How can a binder grip a helical surface where greasy side chains lie among polar and charged ones? It must cover the former while leaving the latter partnered or in water. The target here is an XRE family transcriptional regulator from Bacteroidota, and the binder is a nanobody. Every structure and outcome below is predicted, and none is measured.

Target: MPKQSSLLGTALRQQRESKKLLLRQVAAAIEVDTAFISKVERGEKRASKEQLRKLATVLDLTEPFLSKLWLADKLIETIKGEDQASEALKLAAKQLKQTI

Starting nanobody: EVQLLESGGGLVQPGGSLRLSCAASGRILNIDYSAWFRQAPGKERELVSEIEDSGSTKYADSVKGRFTISRDNSKNTLYLQMNSLKPEDTAVYYCNAFALAGGEWQLYWGQGTLVTVSS

Here is the predicted structure of the unmutated complex.
């Protein structure tokens, strides 16, 4: 069964809860409404790169880590359900290694 | 249920060394990201060092050259070797990992281990 979870959203929610922060507190800190944070945590909205930087600061995470999860979510969404997904990822990785 | 447990903290004199360990318990299928954070009294928690699944590492400027992060994948254990310790290294040190358990990737934190550097 396909899972609707977001790698980024899960990490953000778990970190927010471990710091005992409310959605409205995170929303205020990065200057968005509370509904936006809730949707990002559920994978229903995609944060911008600037928002990732602010989230990293508020939540005591690193921007590179959040960016990796953000990119992984995008890649998974793009290839999900494709027969050639695994082989395409392998080829893409080979290509990236050659372009330095 | 997955738990991270730090050990190896204690009291040490300036210039001394400590090795922190973080053991993971429970059924962990994979670990992507592991890191050490620390929090000094009255300060924000800060990144000390991180290690990616590839083995790529990063260090805070304040610890570079003195601290070494490593991981033993056969034991699911993260280490932090801390040399040339200074009073400003005094903090609670936390283990952090992004890991696959129970079919889901999740972020885990340990309880922390206290390191005190004092003459």
């Amino acid at each position: 069964m396909p899972k609707q979870s977001s790698l980024l959203g899960t990490a953000l929610r778990q970190q927010r809860e471990s710091k005992k922060l409310l959605l409205r507190q995170v929303a205020a800190a990065i200057e968005v409404d509370t509904a936006f944070i809730s949707k990002v945590e559920r994978g229903e909205k995609r944060a911008s790169k600037e928002q990732l930087r602010k989230l990293a600061t508020v939540l005591d995470l690193t921007e590179p880590f959040l960016s990796k999860l953000w990119l992984a979510d995008k890649l998974i969404e793009t290839i999900k359900g494709e027969d050639q997904a695994s082989e395409a990822l392998k080829l893409a990785a080979k290509q990236l290694k050659q372009t330095i | 249920e997955v738990q991270l447990l730090e050990s190896g903290g204690g009291l040490v004199q300036p210039g001394g060394s400590l090795r922190l360990s973080c053991a993971a318990s429970g059924r962990i299928l994979n670990i992507d990201y592991s890191a050490w954070f620390r929090q000094a009294p009255g300060k924000e928690r800060e990144l000390v060092s991180e290690i990616e699944d590839s083995g790529s590492t990063k260090y805070a400027d304040s610890v570079k050259g003195r601290f070494t992060i490593s991981r033993d994948n056969s034991k699911n254990t993260l280490y932090l070797q801390m040399n040339s310790l200074k009073p400003e290294d005094t903090a609670v040190y936390y283990c952090n990992a992004f890991a696959l358990a129970g079919g889901e990737w999740q972020l885990y934190w340990g309880q922390g281990t206290l390191v005190t550097v004092s003459s």

Numbering runs sequentially along each chain. All mutations are in the binder, and each step is compared with the running best.

What would you expect from Q106G and L107M in CDR3? Expect stronger binding, probably. Glycine gives up a hydrogen bond to target Q14. M107 keeps the backbone hydrogen bond to Q14 and lies against target A11, Q14 and F65, though leucine also reached Q15 and L61. These contacts offer no clear reason for the gain. Both mutations carry forward.

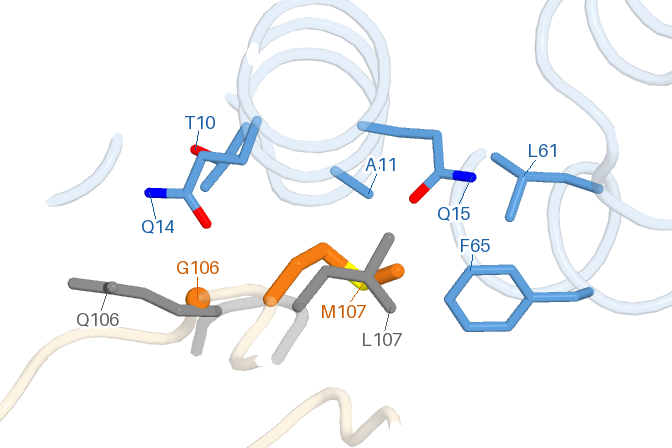
Q106G and L107M near target A11, Q14 and F65, with old side chains gray, new ones orange and target residues blue. These views use one predicted model apiece and draw its polar contacts as dashes; only those that persist from model to model count as bonds in the text.

Rate K58Y in CDR2 with E104D in CDR3: helps, hurts, or neutral? The pair is predicted to help. Lysine only grazed target T62, whereas tyrosine rests against it, and its broad ring may be the better cover. D104 touches target Q4, as glutamate did. Both join the running best.

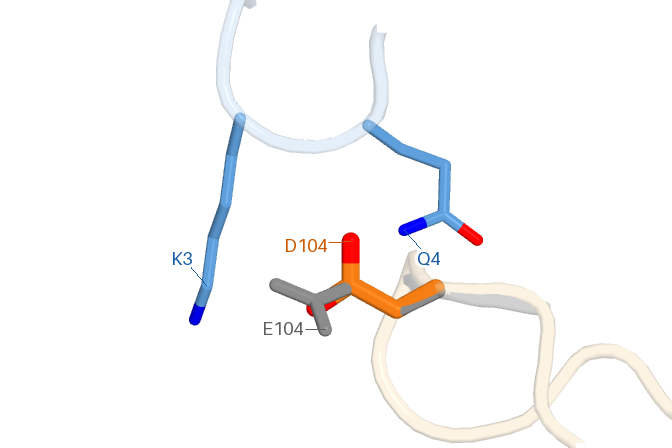
E104D beside target K3 and Q4.

True or false: Y58V with D104N changes binding very little. False; predicted binding deteriorates sharply. N104 loses its charge but still meets target Q4, while the short valine loses steady contact with target T62. The missing ring is a plausible cause, although the mutations are not separated.

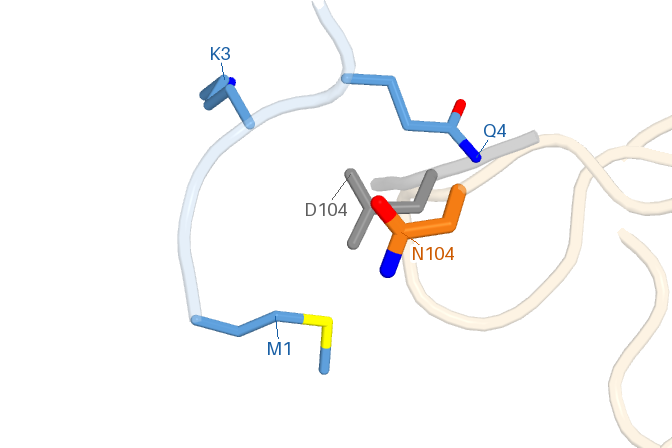
D104N beside target K3 and Q4.

How would you rate D32Y in CDR1 with E50Y in CDR2? Very harmful, most likely. Y32 lies against target F65 and K68 but cannot replace aspartate's salt bridge to that lysine, which may be the cost. Y50 preserves the hydrogen bond to target T62, while the backbone of framework L47 loses one to target D60.

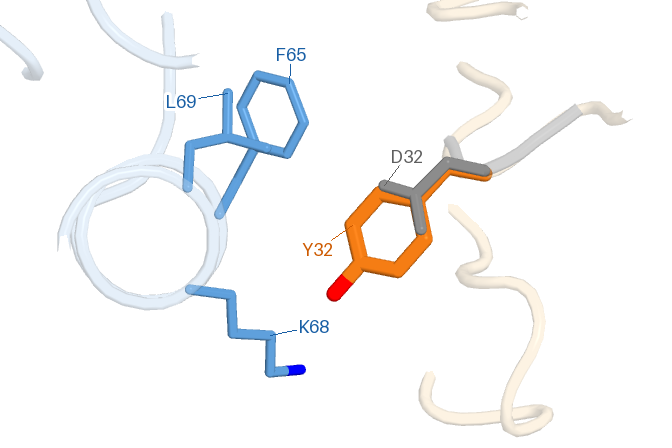
D32Y near target F65, K68 and L69.

Is F98L with G106N, both in CDR3, predicted to strengthen or weaken binding? To weaken it. Phenylalanine spans target A11, F65 and L69, but leucine reaches only F65. N106 adds a hydrogen bond to target Q14, which may be too little to offset the poorer hydrophobic coverage.

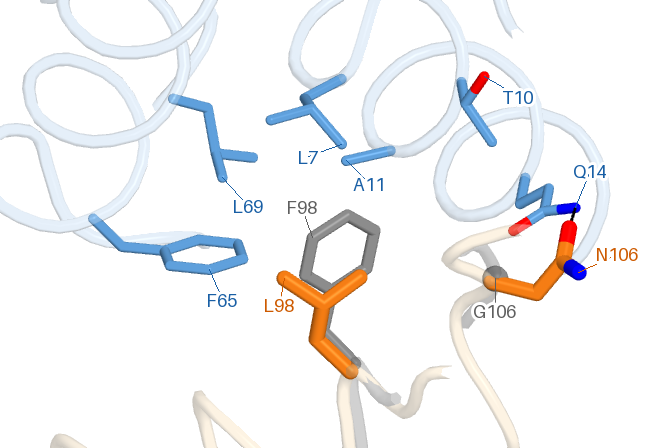
F98L and G106N near target A11, Q14, F65 and L69.

What would you expect from D32G and Y33F in CDR1? Expect weaker binding, likely. Position 32 trades its salt bridge with target K68 for a backbone hydrogen bond, and F33 sits on target F65 as tyrosine did. Binder D53 picks up a salt bridge to K68, apparently without making up the loss, and M107 slips off target A11.

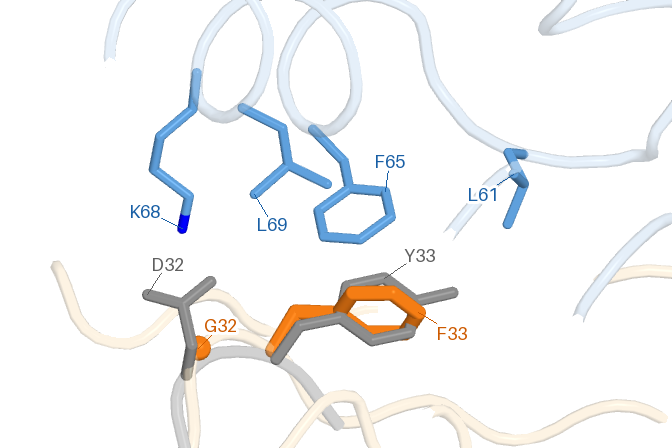
D32G and Y33F near target F65 and K68.

Does F98L with G106S help, hurt, or do neither? It is predicted to hurt badly. Leucine again retains only target F65, and serine, like glycine, merely brushes target T10 and Q14. Framework F37 also loses contact with target D60. The absence of asparagine's hydrogen bond may explain why this drop is steeper than with G106N.

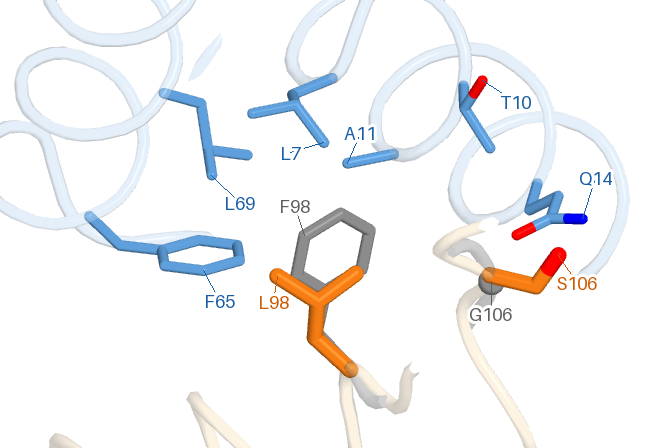
F98L and G106S near target T10, Q14 and F65.

True or false: F98W with G106D leaves binding much as it is. False; modelled binding worsens. Tryptophan keeps phenylalanine's partners and adds target L7 and T10. D106 presses against target Q14, but M107 loses its backbone hydrogen bond there. Either the larger ring or the aspartate might be disturbing the loop.

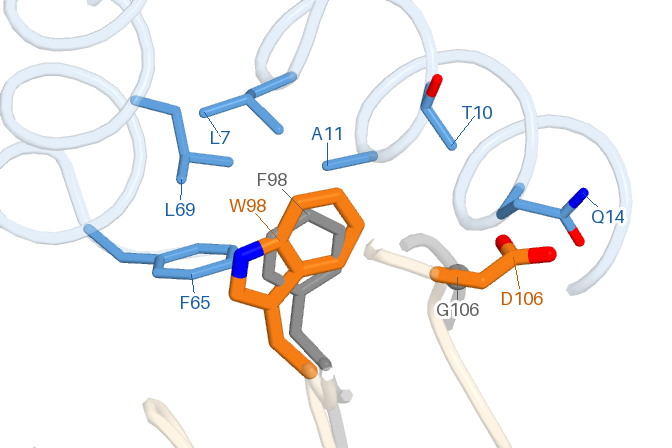
F98W and G106D near target L7, T10, Q14 and F65.

How would you rate D104E with M107L? Neutral, most likely. Glutamate has no steady hold on target Q4, and binder F37 leaves target D60. Leucine keeps methionine's contacts with target A11 and Q14, including the backbone hydrogen bond, and adds Q15. Either hydrophobic side chain seems to suit position 107. The running best stays.

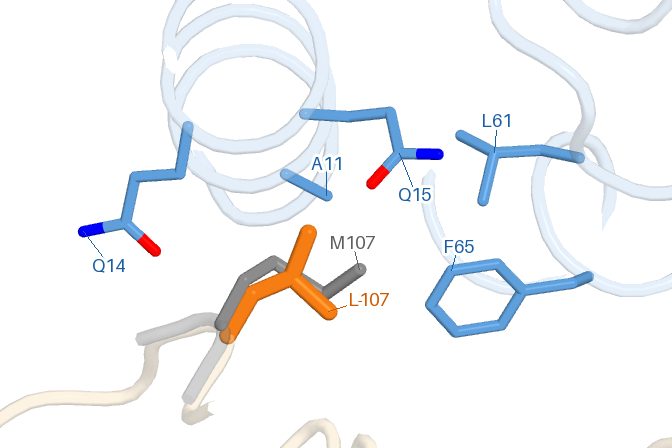
M107L near target A11, Q14 and Q15.

Is E50T with Y58F predicted to strengthen or weaken binding? Neither; it stays about the same. Threonine loses glutamate's hydrogen bond to target T62, and binder L47 loses its bond to target D60. F58 still covers T62, suggesting that the ring matters more than tyrosine's hydroxyl. Neither mutation is kept.

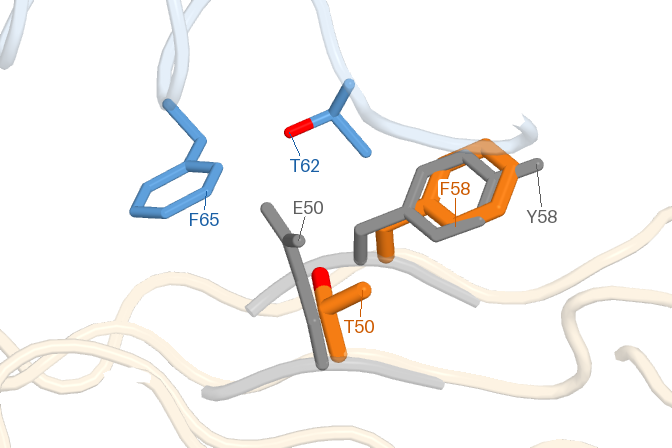
E50T and Y58F near target T62 and F65.

What would you expect from D32Q with F98R? Expect much weaker binding, likely. The variant cannot be placed reliably on the target, so its contacts are unknown. Glutamine removes the charge that paired with target K68, and arginine puts a charge where phenylalanine met target A11, F65 and L69. Either could be damaging.

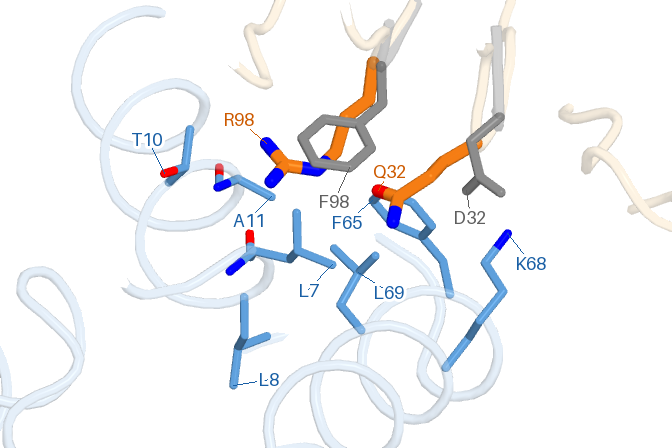
D32Q and F98R laid onto the earlier design's pose, near target F65, K68 and L69.

Rate Y33R in CDR1 with E52M in CDR2: helps, hurts, or neutral? The prediction is that it helps. Arginine takes tyrosine's place against target F65. Methionine gives up a salt bridge to target K68 but nestles against P64, F65 and K68, and binder M107 gains contact with target Q15. With binder D32 still pairing with K68, hydrophobic coverage may be worth more than a second acid. Both mutations enter the running best.

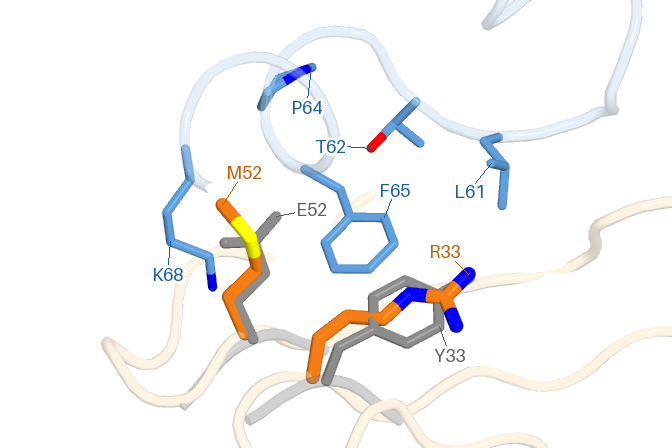
Y33R and E52M near target P64, F65 and K68.

True or false: R33V with M107Y changes binding very little. False; predicted binding deteriorates. Valine still touches target F65. Tyrosine keeps target A11, F65 and the backbone hydrogen bond to Q14, but no longer lies against Q14 or Q15, and binder F98 loses target L7. A rigid ring may fit here less well than methionine.

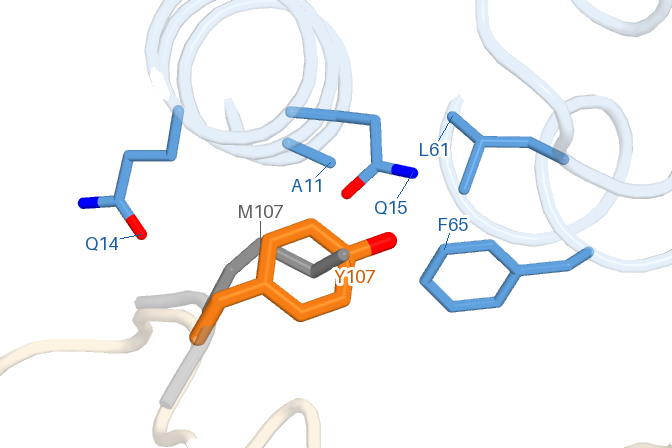
R33V is paired with M107Y, shown here near target A11, Q14, Q15 and F65.

How would you rate F98I with G106H? Very harmful, most likely. Isoleucine retains only target F65, abandoning L7, A11 and L69, and histidine finds no lasting partner. In the framework, E44 gains a salt bridge to target K19 while R45 loses its hydrogen bond to target S18. As with leucine, position 98 appears underfilled.

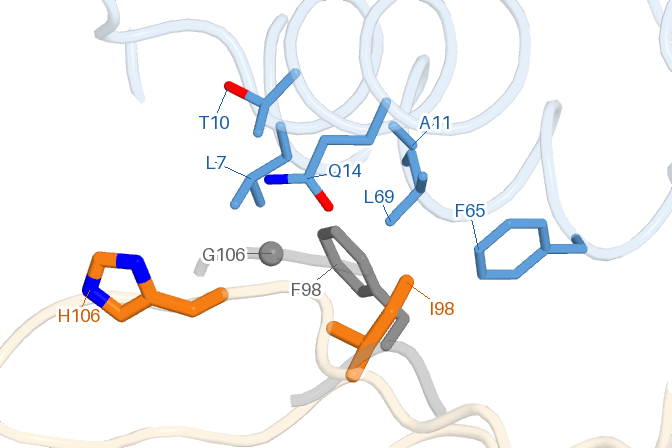
F98I and G106H near target L7, A11, F65 and L69.

Is D32G with E50L predicted to strengthen or weaken binding? To weaken it greatly, leaving no trustworthy model of the complex. Glycine cannot form the salt bridge to target K68, nor leucine the side-chain hydrogen bond to target T62. Losing both together may be too much.

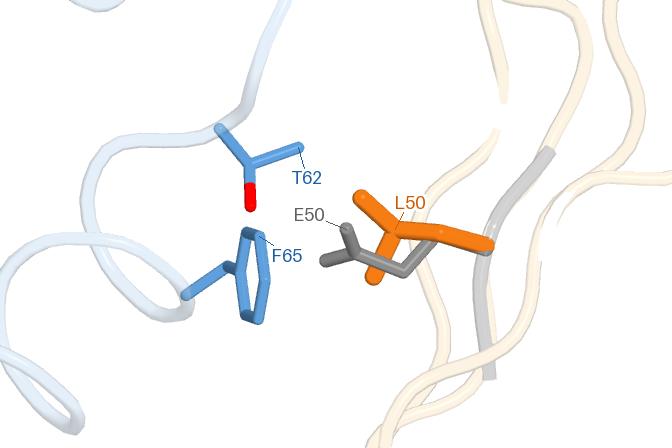
E50L laid onto the earlier design's pose, near target T62 and F65.

What would you expect from E50F with M107D? Expect far weaker binding, probably. How this variant would dock is uncertain. Phenylalanine replaces the hydrogen-bond partner of target T62 with a bulky ring, and aspartate brings a charge to where methionine covered target A11, Q14, Q15 and F65. Both are plausible mismatches.

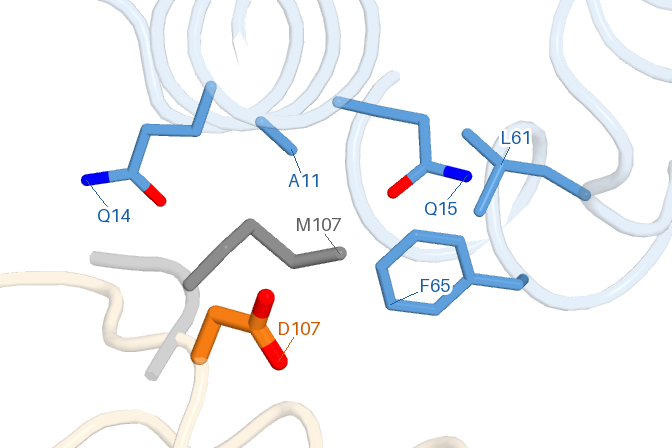
M107D near target A11, Q14, Q15 and F65.

The overall best carries Y33R, E52M, K58Y, E104D, Q106G and L107M. It has a confidently modelled interface and is predicted to bind far better than the start.

Final nanobody: EVQLLESGGGLVQPGGSLRLSCAASGRILNIDRSAWFRQAPGKERELVSEIMDSGSTYYADSVKGRFTISRDNSKNTLYLQMNSLKPEDTAVYYCNAFALAGGDWGMYWGQGTLVTVSS

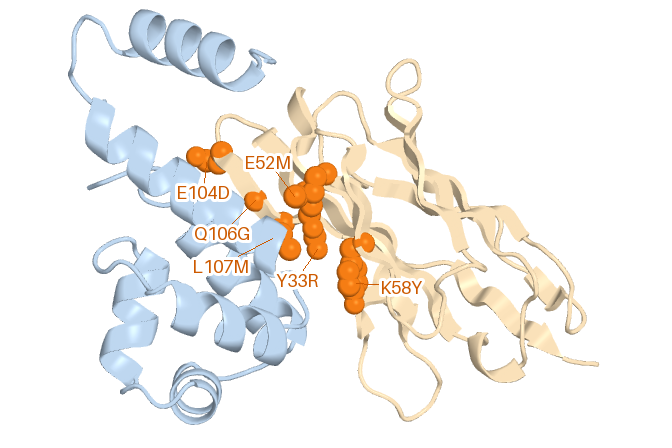
The final complex, with the target pale blue, the binder pale orange and side chains that differ from the start as orange spheres.

What does this target want? Since mutations came in pairs, individual preferences are inferences. The predictions favor hydrophobic cover around target F65: phenylalanine at binder 98, reaching L7, A11 and L69 too; methionine at 52, beside R33; and methionine or leucine at 107, with its backbone bonded to target Q14. They also favor aspartate at binder 32 for target K68, an aromatic ring at 58 for target T62, glutamate or threonine at 50, and glycine at 106. They argue against removing the charge at 32, shrinking 58 or 98, placing large hydrophobic groups at 50, and putting charges at 98 or 107.